Minibinder variants against a Campylobacterales nucleotidyltransferase domain-containing protein

The surface covered by the binder was a mostly helical patch of a nucleotidyltransferase domain-containing protein from Campylobacterales, with aromatic and aliphatic side chains lying among polar and charged ones. All structures were computed, and every statement about binding came from a prediction rather than a measurement.

Target sequence: MNVVDRLQKNLITTDSVLFGYLFGSYAKGLQTERSDIDIALYLNDTDLDTQLQITYELSKLLGKEIDLLVLNRAKNLYLLDEVFQEGIIIKESPKRFDFELIKQHQILDYKAFKKRLYVA

Starting minibinder, 70 residues: MSKREEIEAAGNEALKVIRKIVREGPTPELVKRINELYDKVFELAEEIGDSKIMAKAYYLRNLVDMVLAQ

Folding the sequences together gives this model.
């Protein structure tokens, strides 16, 4: 069973996670033995203990170190663009529609703003 | 499934198509699919008539337009 399948099955019953993505080298199939697993999650509670517990449980499930991006407060549009472009959805939620709709607008507005600056 | 849940499901499917268009470029099949999904969201939103749901439908339309203009 591959990493995506294991994440999807585990997260079905993980109520603290509303939706999430696998991204980075594992999503692209470019991972090495040393690669951390990049996981972006939208949580129903961003308390530090919740984040640590999720990171630990996923690391134990996968036998690898987890690099967790908490989507609830992510402000880095370049990183979010990577997540949306290359990421694999590992848990779905109606809330993902609201989240991604807003963030995709912000990303595309920023790209359009940058493009206009370089035209001059 | 309620109409609100159908809107959210169709919206999530539309976002998956948008991601594919952004990543791989549009194709006639993807453009047809995104327009069908948008039409479903819009029709369901009109049936409900809630101003917040209509605003989401218009916001989705704007995102589709932005993606296809690139």

Each mutation was made on the best design so far, called the parent. The first parent was the starting design, which could not be placed reliably on the target.

In trial 1, predicted affinity after Leu15Trp stood below that of the parent. The mutation put a bulky indole on binder helix 1. Neither version had a dependable pose, so contacts could not explain the drop. Leu15 stayed.

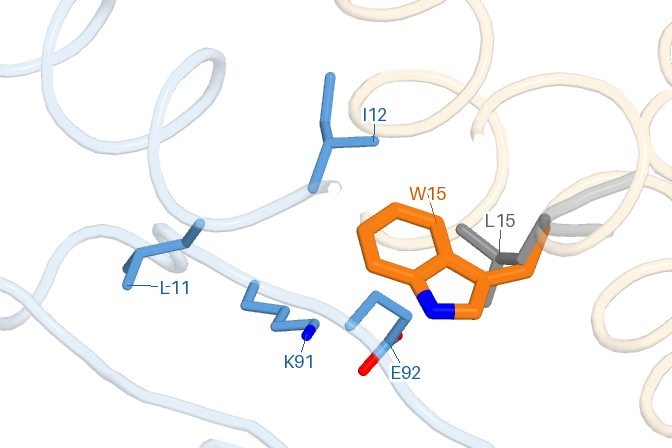
Leu15Trp, with the old binder laid onto the new pose, showing the old side chain in gray, the new one in orange, and target Leu11, Ile12, Lys91 and Glu92 in blue. Here and below, any dashes link polar atoms that lie close in one sampled model; the text goes by what most predictions agree on, which may be fewer bonds.

In trial 2, Gly11Asp seemed to disfavor modeled complex formation relative to the parent. Helix 1 gained a carboxylate where it had no side chain, but the binder's placement remained uncertain and the cause unresolved. Gly11 was retained.

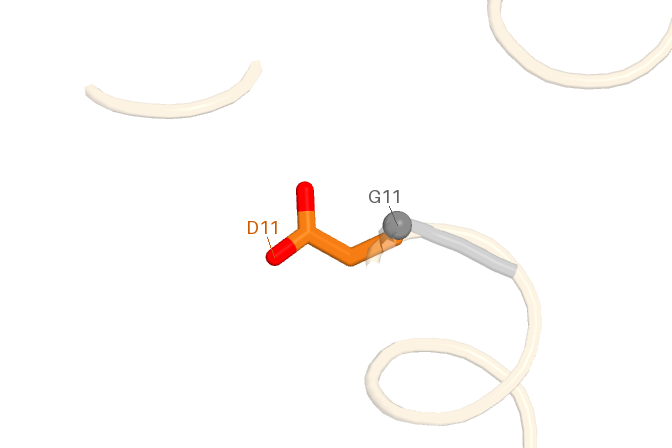
Gly11Asp, with the old binder laid onto the new pose and no target residue near enough to draw.

For Asn12Asp, trial 3, predicted binding was lower. An amide on helix 1 became an acid of nearly the same shape, again without a trustworthy pose to interpret. The mutation was dropped.

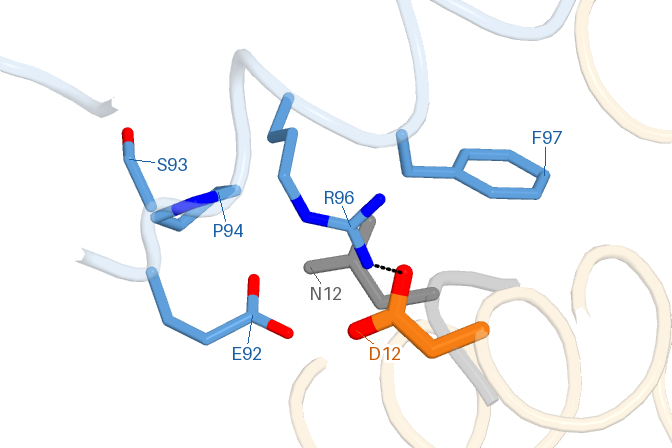
Asn12Asp, with target Glu92, Ser93, Pro94, Arg96 and Phe97.

In trial 4, the modeled complex suggested that Glu8Tyr greatly tightened binding versus the parent. The binder now had a defined pose, with Tyr8 on helix 1 resting against target Pro94 and Phe97. An aromatic ring offers proline and phenylalanine a broad nonpolar face that glutamate lacks, which probably anchored this end of the helix. The variant became the parent.

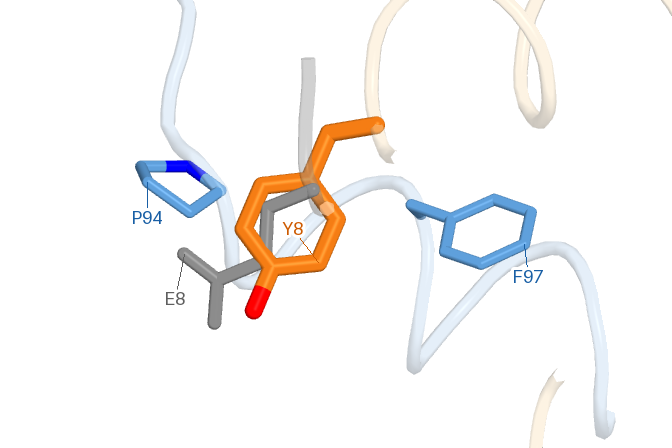
Glu8Tyr, with target Pro94 and Phe97.

In trial 5, computed affinity after Arg19Asn stood about level with the parent's. On helix 1, Arg19 had lain against target Phe84 and Gln104, with a salt bridge to Glu100 and a hydrogen bond to Gln104. Asn19 still touched target Phe84 and hydrogen-bonded to its backbone, as well as to Glu100 and Gln104. These bonds, and new ones from binder Asn12, may have offset the lost salt bridge and reduced packing by binder Leu15 and Val22. Arg19 stayed.

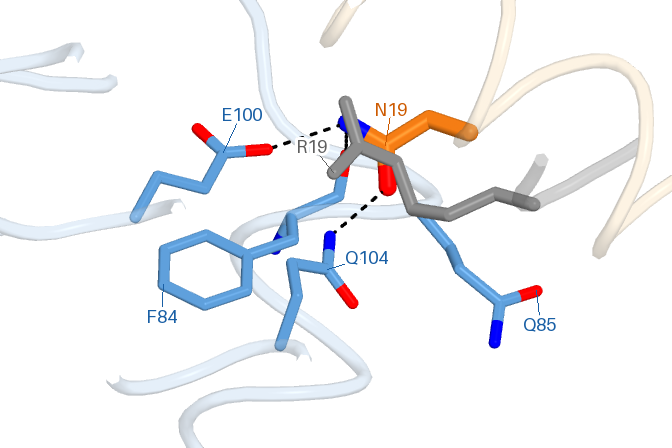
Arg19Asn, with target Phe84, Gln85, Glu100 and Gln104.

In trial 6, Val22Leu seemed to leave predicted complex formation essentially unaffected. Val22 on helix 1 had sat against target Leu108, whereas the longer leucine only grazed target Gln85, Gln104 and Leu108. The extra carbon apparently added no useful packing, and Val22 was kept.

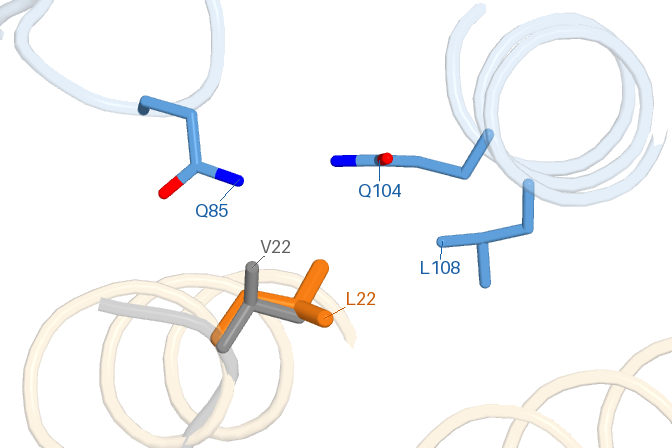
Val22Leu, with the old binder laid onto the new pose beside target Gln85, Gln104 and Leu108.

For Lys56His, trial 7, predicted binding was far lower. Lys56 on binder helix 3 had formed a salt bridge with target Asp98. Histidine, shorter and mostly neutral, still touched that aspartate but offered a hydrogen bond instead. Losing the charge pair was a likely cause, although binder Leu15 also lost contact with target Leu101 and Gln104. Lys56 stayed.

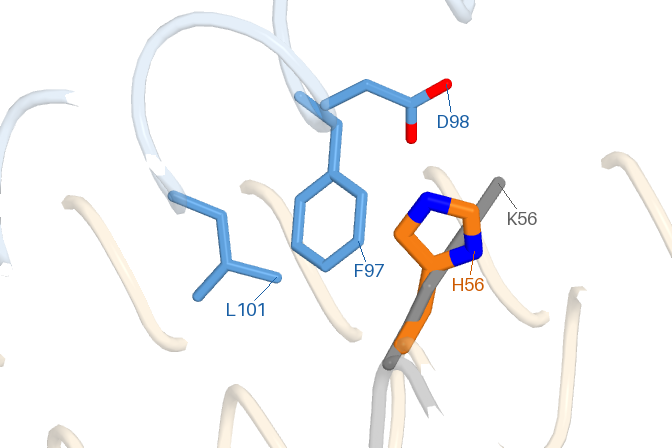
Lys56His, with target Phe97, Asp98 and Leu101.

In trial 8, the modeled complex suggested that Asn12Met loosened binding sharply. Binder Asn12 had rested on target Phe97, and methionine kept that contact while also reaching Arg96. Elsewhere, binder Tyr59 lost target Ile102 and binder Lys56 gained target Phe97. These modest changes did not account for so large a drop. The parent was unchanged.

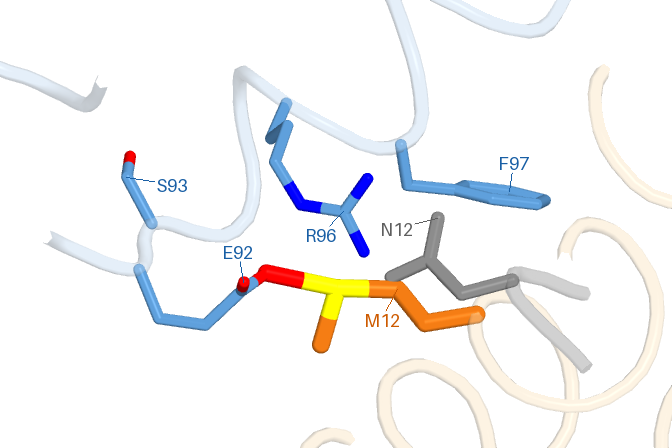
Asn12Met, with target Glu92, Ser93, Arg96 and Phe97.

In trial 9, expected affinity after Leu15Phe stood roughly level with that of the parent. Both side chains lay against target Phe97, Glu100, Leu101 and Gln104, so the ring apparently did the same job as leucine. Nearby, binder Arg19 exchanged some partners and binder Arg23 lost its hydrogen bond to target Gln85. Leu15 was retained.

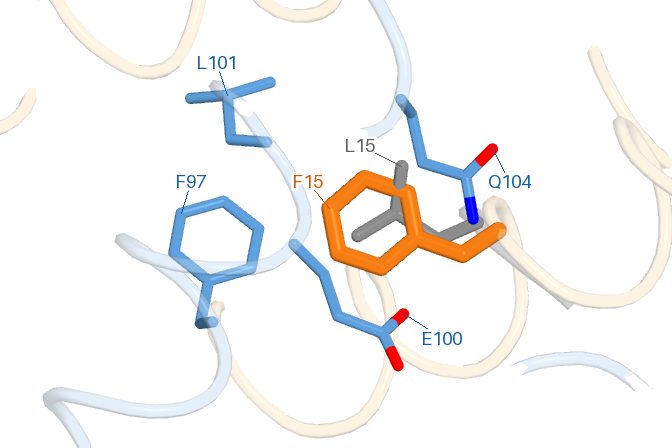
Leu15Phe, with target Phe97, Glu100, Leu101 and Gln104.

In trial 10, Leu63Lys seemed to strongly disfavor modeled complex formation. Leu63 on helix 3 had nestled against target Gln104, His105 and Leu108. Lysine gave up that packing for a salt bridge with target Asp109, the pose shifted, and binder Arg19 came away from target Phe84. The new charge pair apparently could not replace nonpolar contact here. Leu63 stayed.

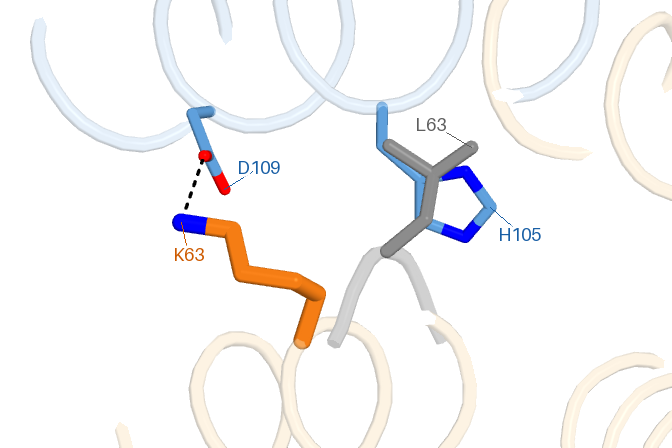
Leu63Lys, with the old binder laid onto the new pose beside target His105 and Asp109.

For Asn12Thr, trial 11, computed binding was far lower. Threonine touched target Phe97 just as asparagine had, so the contacts offered no explanation. Its branched side chain may have suited the helix poorly, though that would not explain the losses with aspartate and methionine. Asn12 was kept.

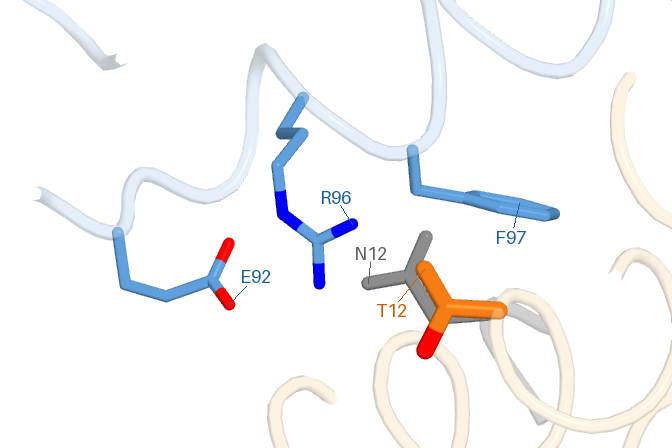
Asn12Thr, with target Glu92, Arg96 and Phe97.

In trial 12, the modeled complex suggested that Met66Lys tightened binding. Met66, near the end of helix 3, had leaned on target Leu108. Lysine instead made a hydrogen bond to target His105 and a salt bridge with Asp109. Lysine at binder position 63 had reached the same aspartate, but from position 66 it did so without displacing the binder, which probably made the difference. Glu8Tyr/Met66Lys became the parent.

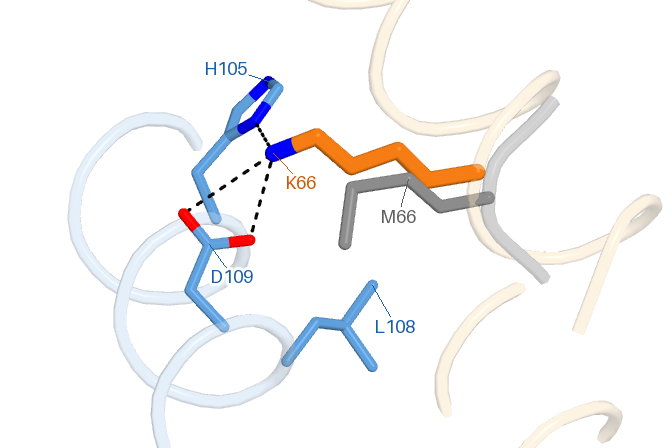
Met66Lys, with target His105, Leu108 and Asp109.

In trial 13, predicted affinity after Val67Ala stood above that of the parent. Val67 on helix 3 had pressed against target Leu108, which alanine scarcely reached. Reduced contact did not itself explain the gain, but alanine may have eased crowding or steadied the helix. The mutation was carried forward, making Glu8Tyr/Met66Lys/Val67Ala the parent.

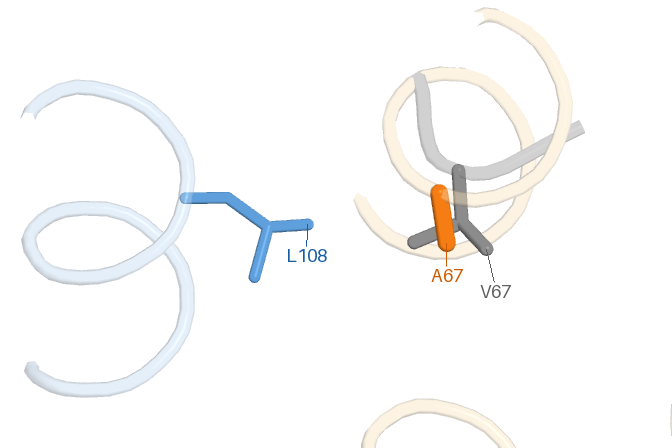
Val67Ala, with target Leu108.

In trial 14, Leu63Thr seemed to disfavor predicted complex formation. In this parent, binder Leu63 contacted target Gln104 and His105. Threonine touched target Leu101 and His105 and hydrogen-bonded to the histidine, while binder Leu15 and Arg19 lost their hold on target Gln104. As with lysine, a polar interaction appeared to be a poor exchange for leucine's fit. Leu63 stayed.

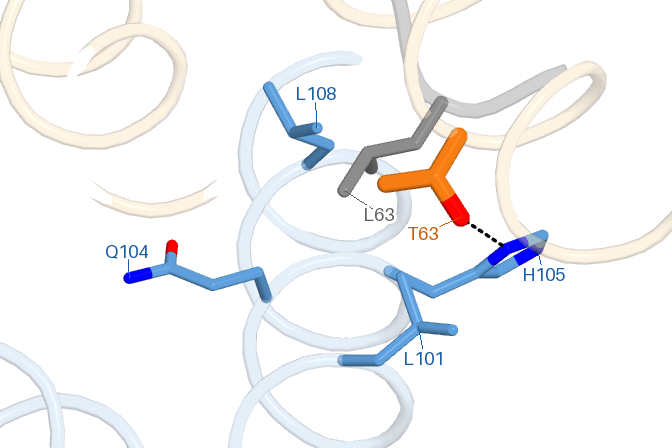
Leu63Thr, with target Leu101, Gln104, His105 and Leu108.

For Leu60Phe, trial 15, modeled binding was much lower. Leu60 on helix 3 had touched only target Leu101, and phenylalanine extended to Ile102 and His105 as well. However, the pose moved, and binder Tyr8 lost both target Pro94 and Phe97. The larger ring probably levered the binder away from that anchor. Leu60 was retained.

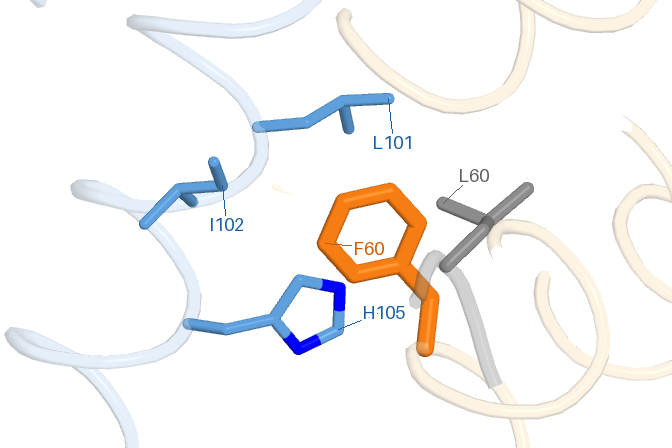
Leu60Phe, with the old binder laid onto the new pose beside target Leu101, Ile102 and His105.

In trial 16, the modeled complex suggested that Arg19His loosened binding. Histidine hydrogen-bonded to target Asp81 and lay against Phe84, Gln85 and Gln104, but lacked arginine's polar links to target Glu100 and Gln104. The tolerated asparagine had bonded to both, suggesting that those partners mattered more than positive charge itself. Arg19 stayed.

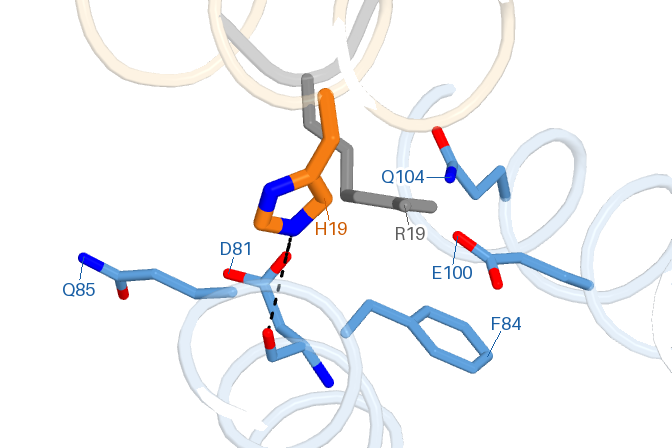
Arg19His, with target Asp81, Phe84, Gln85, Glu100 and Gln104.

In trial 17, computed affinity after Tyr59Asn stood about level with the parent's. Tyr59 on helix 3 had covered target Leu101, Ile102 and His105. Asparagine kept the Leu101 contact and the bond from the binder backbone to target His105, and added a side-chain hydrogen bond to that histidine. This bond, with renewed contact between binder Leu63 and target Leu108, may have compensated for the missing ring. Tyr59 was kept.

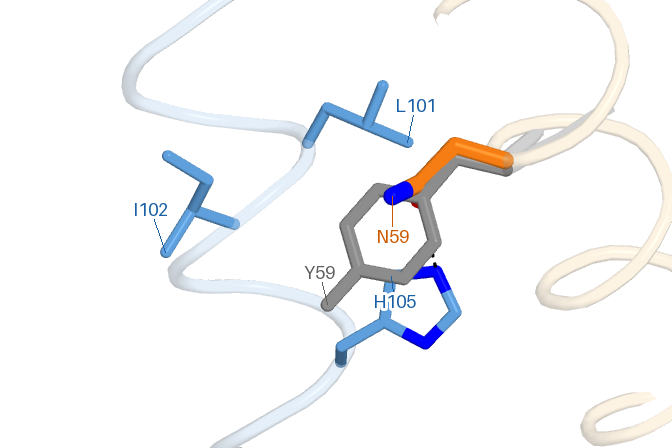
Tyr59Asn, with target Leu101, Ile102 and His105.

The best design overall was Glu8Tyr/Met66Lys/Val67Ala, which had a confidently modeled interface and ranked far above the start in predicted binding.

Final sequence: MSKREEIYAAGNEALKVIRKIVREGPTPELVKRINELYDKVFELAEEIGDSKIMAKAYYLRNLVDKALAQ

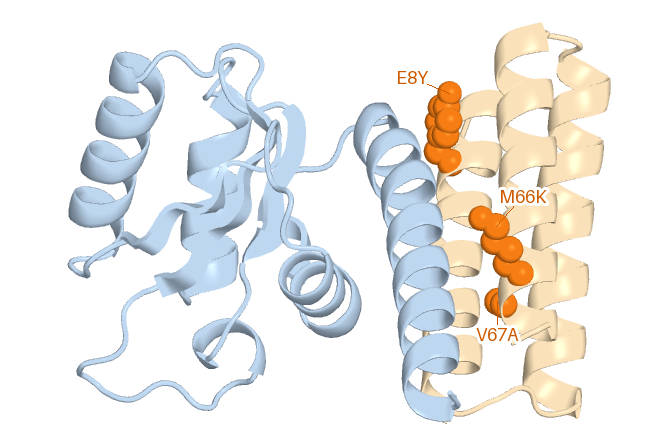
The whole final complex, with the target in pale blue, the binder in pale orange and the side chains of Glu8Tyr/Met66Lys/Val67Ala as orange spheres.

The predictions favored a binder that laid helices 1 and 3 across the target. On helix 1, they favored tyrosine at position 8 against target Pro94 and Phe97, asparagine at 12, and leucine or phenylalanine at 15 over target Phe97 and Leu101. Binder position 19 did best with a polar side chain reaching both target Glu100 and Gln104. On helix 3, they favored leucines at 60 and 63, flanked by lysines at 56 and 66 paired with target Asp98 and Asp109, and a small alanine at 67. Binder positions 22 and 59 each tolerated the one alternative tried.

The changes to avoid, according to the predictions, were aspartate, methionine or threonine at binder position 12, histidine at 19 or 56, a bulky ring at 60, and a polar or charged residue at 63. Added contacts tended to be favored only when the existing pose and its anchors survived.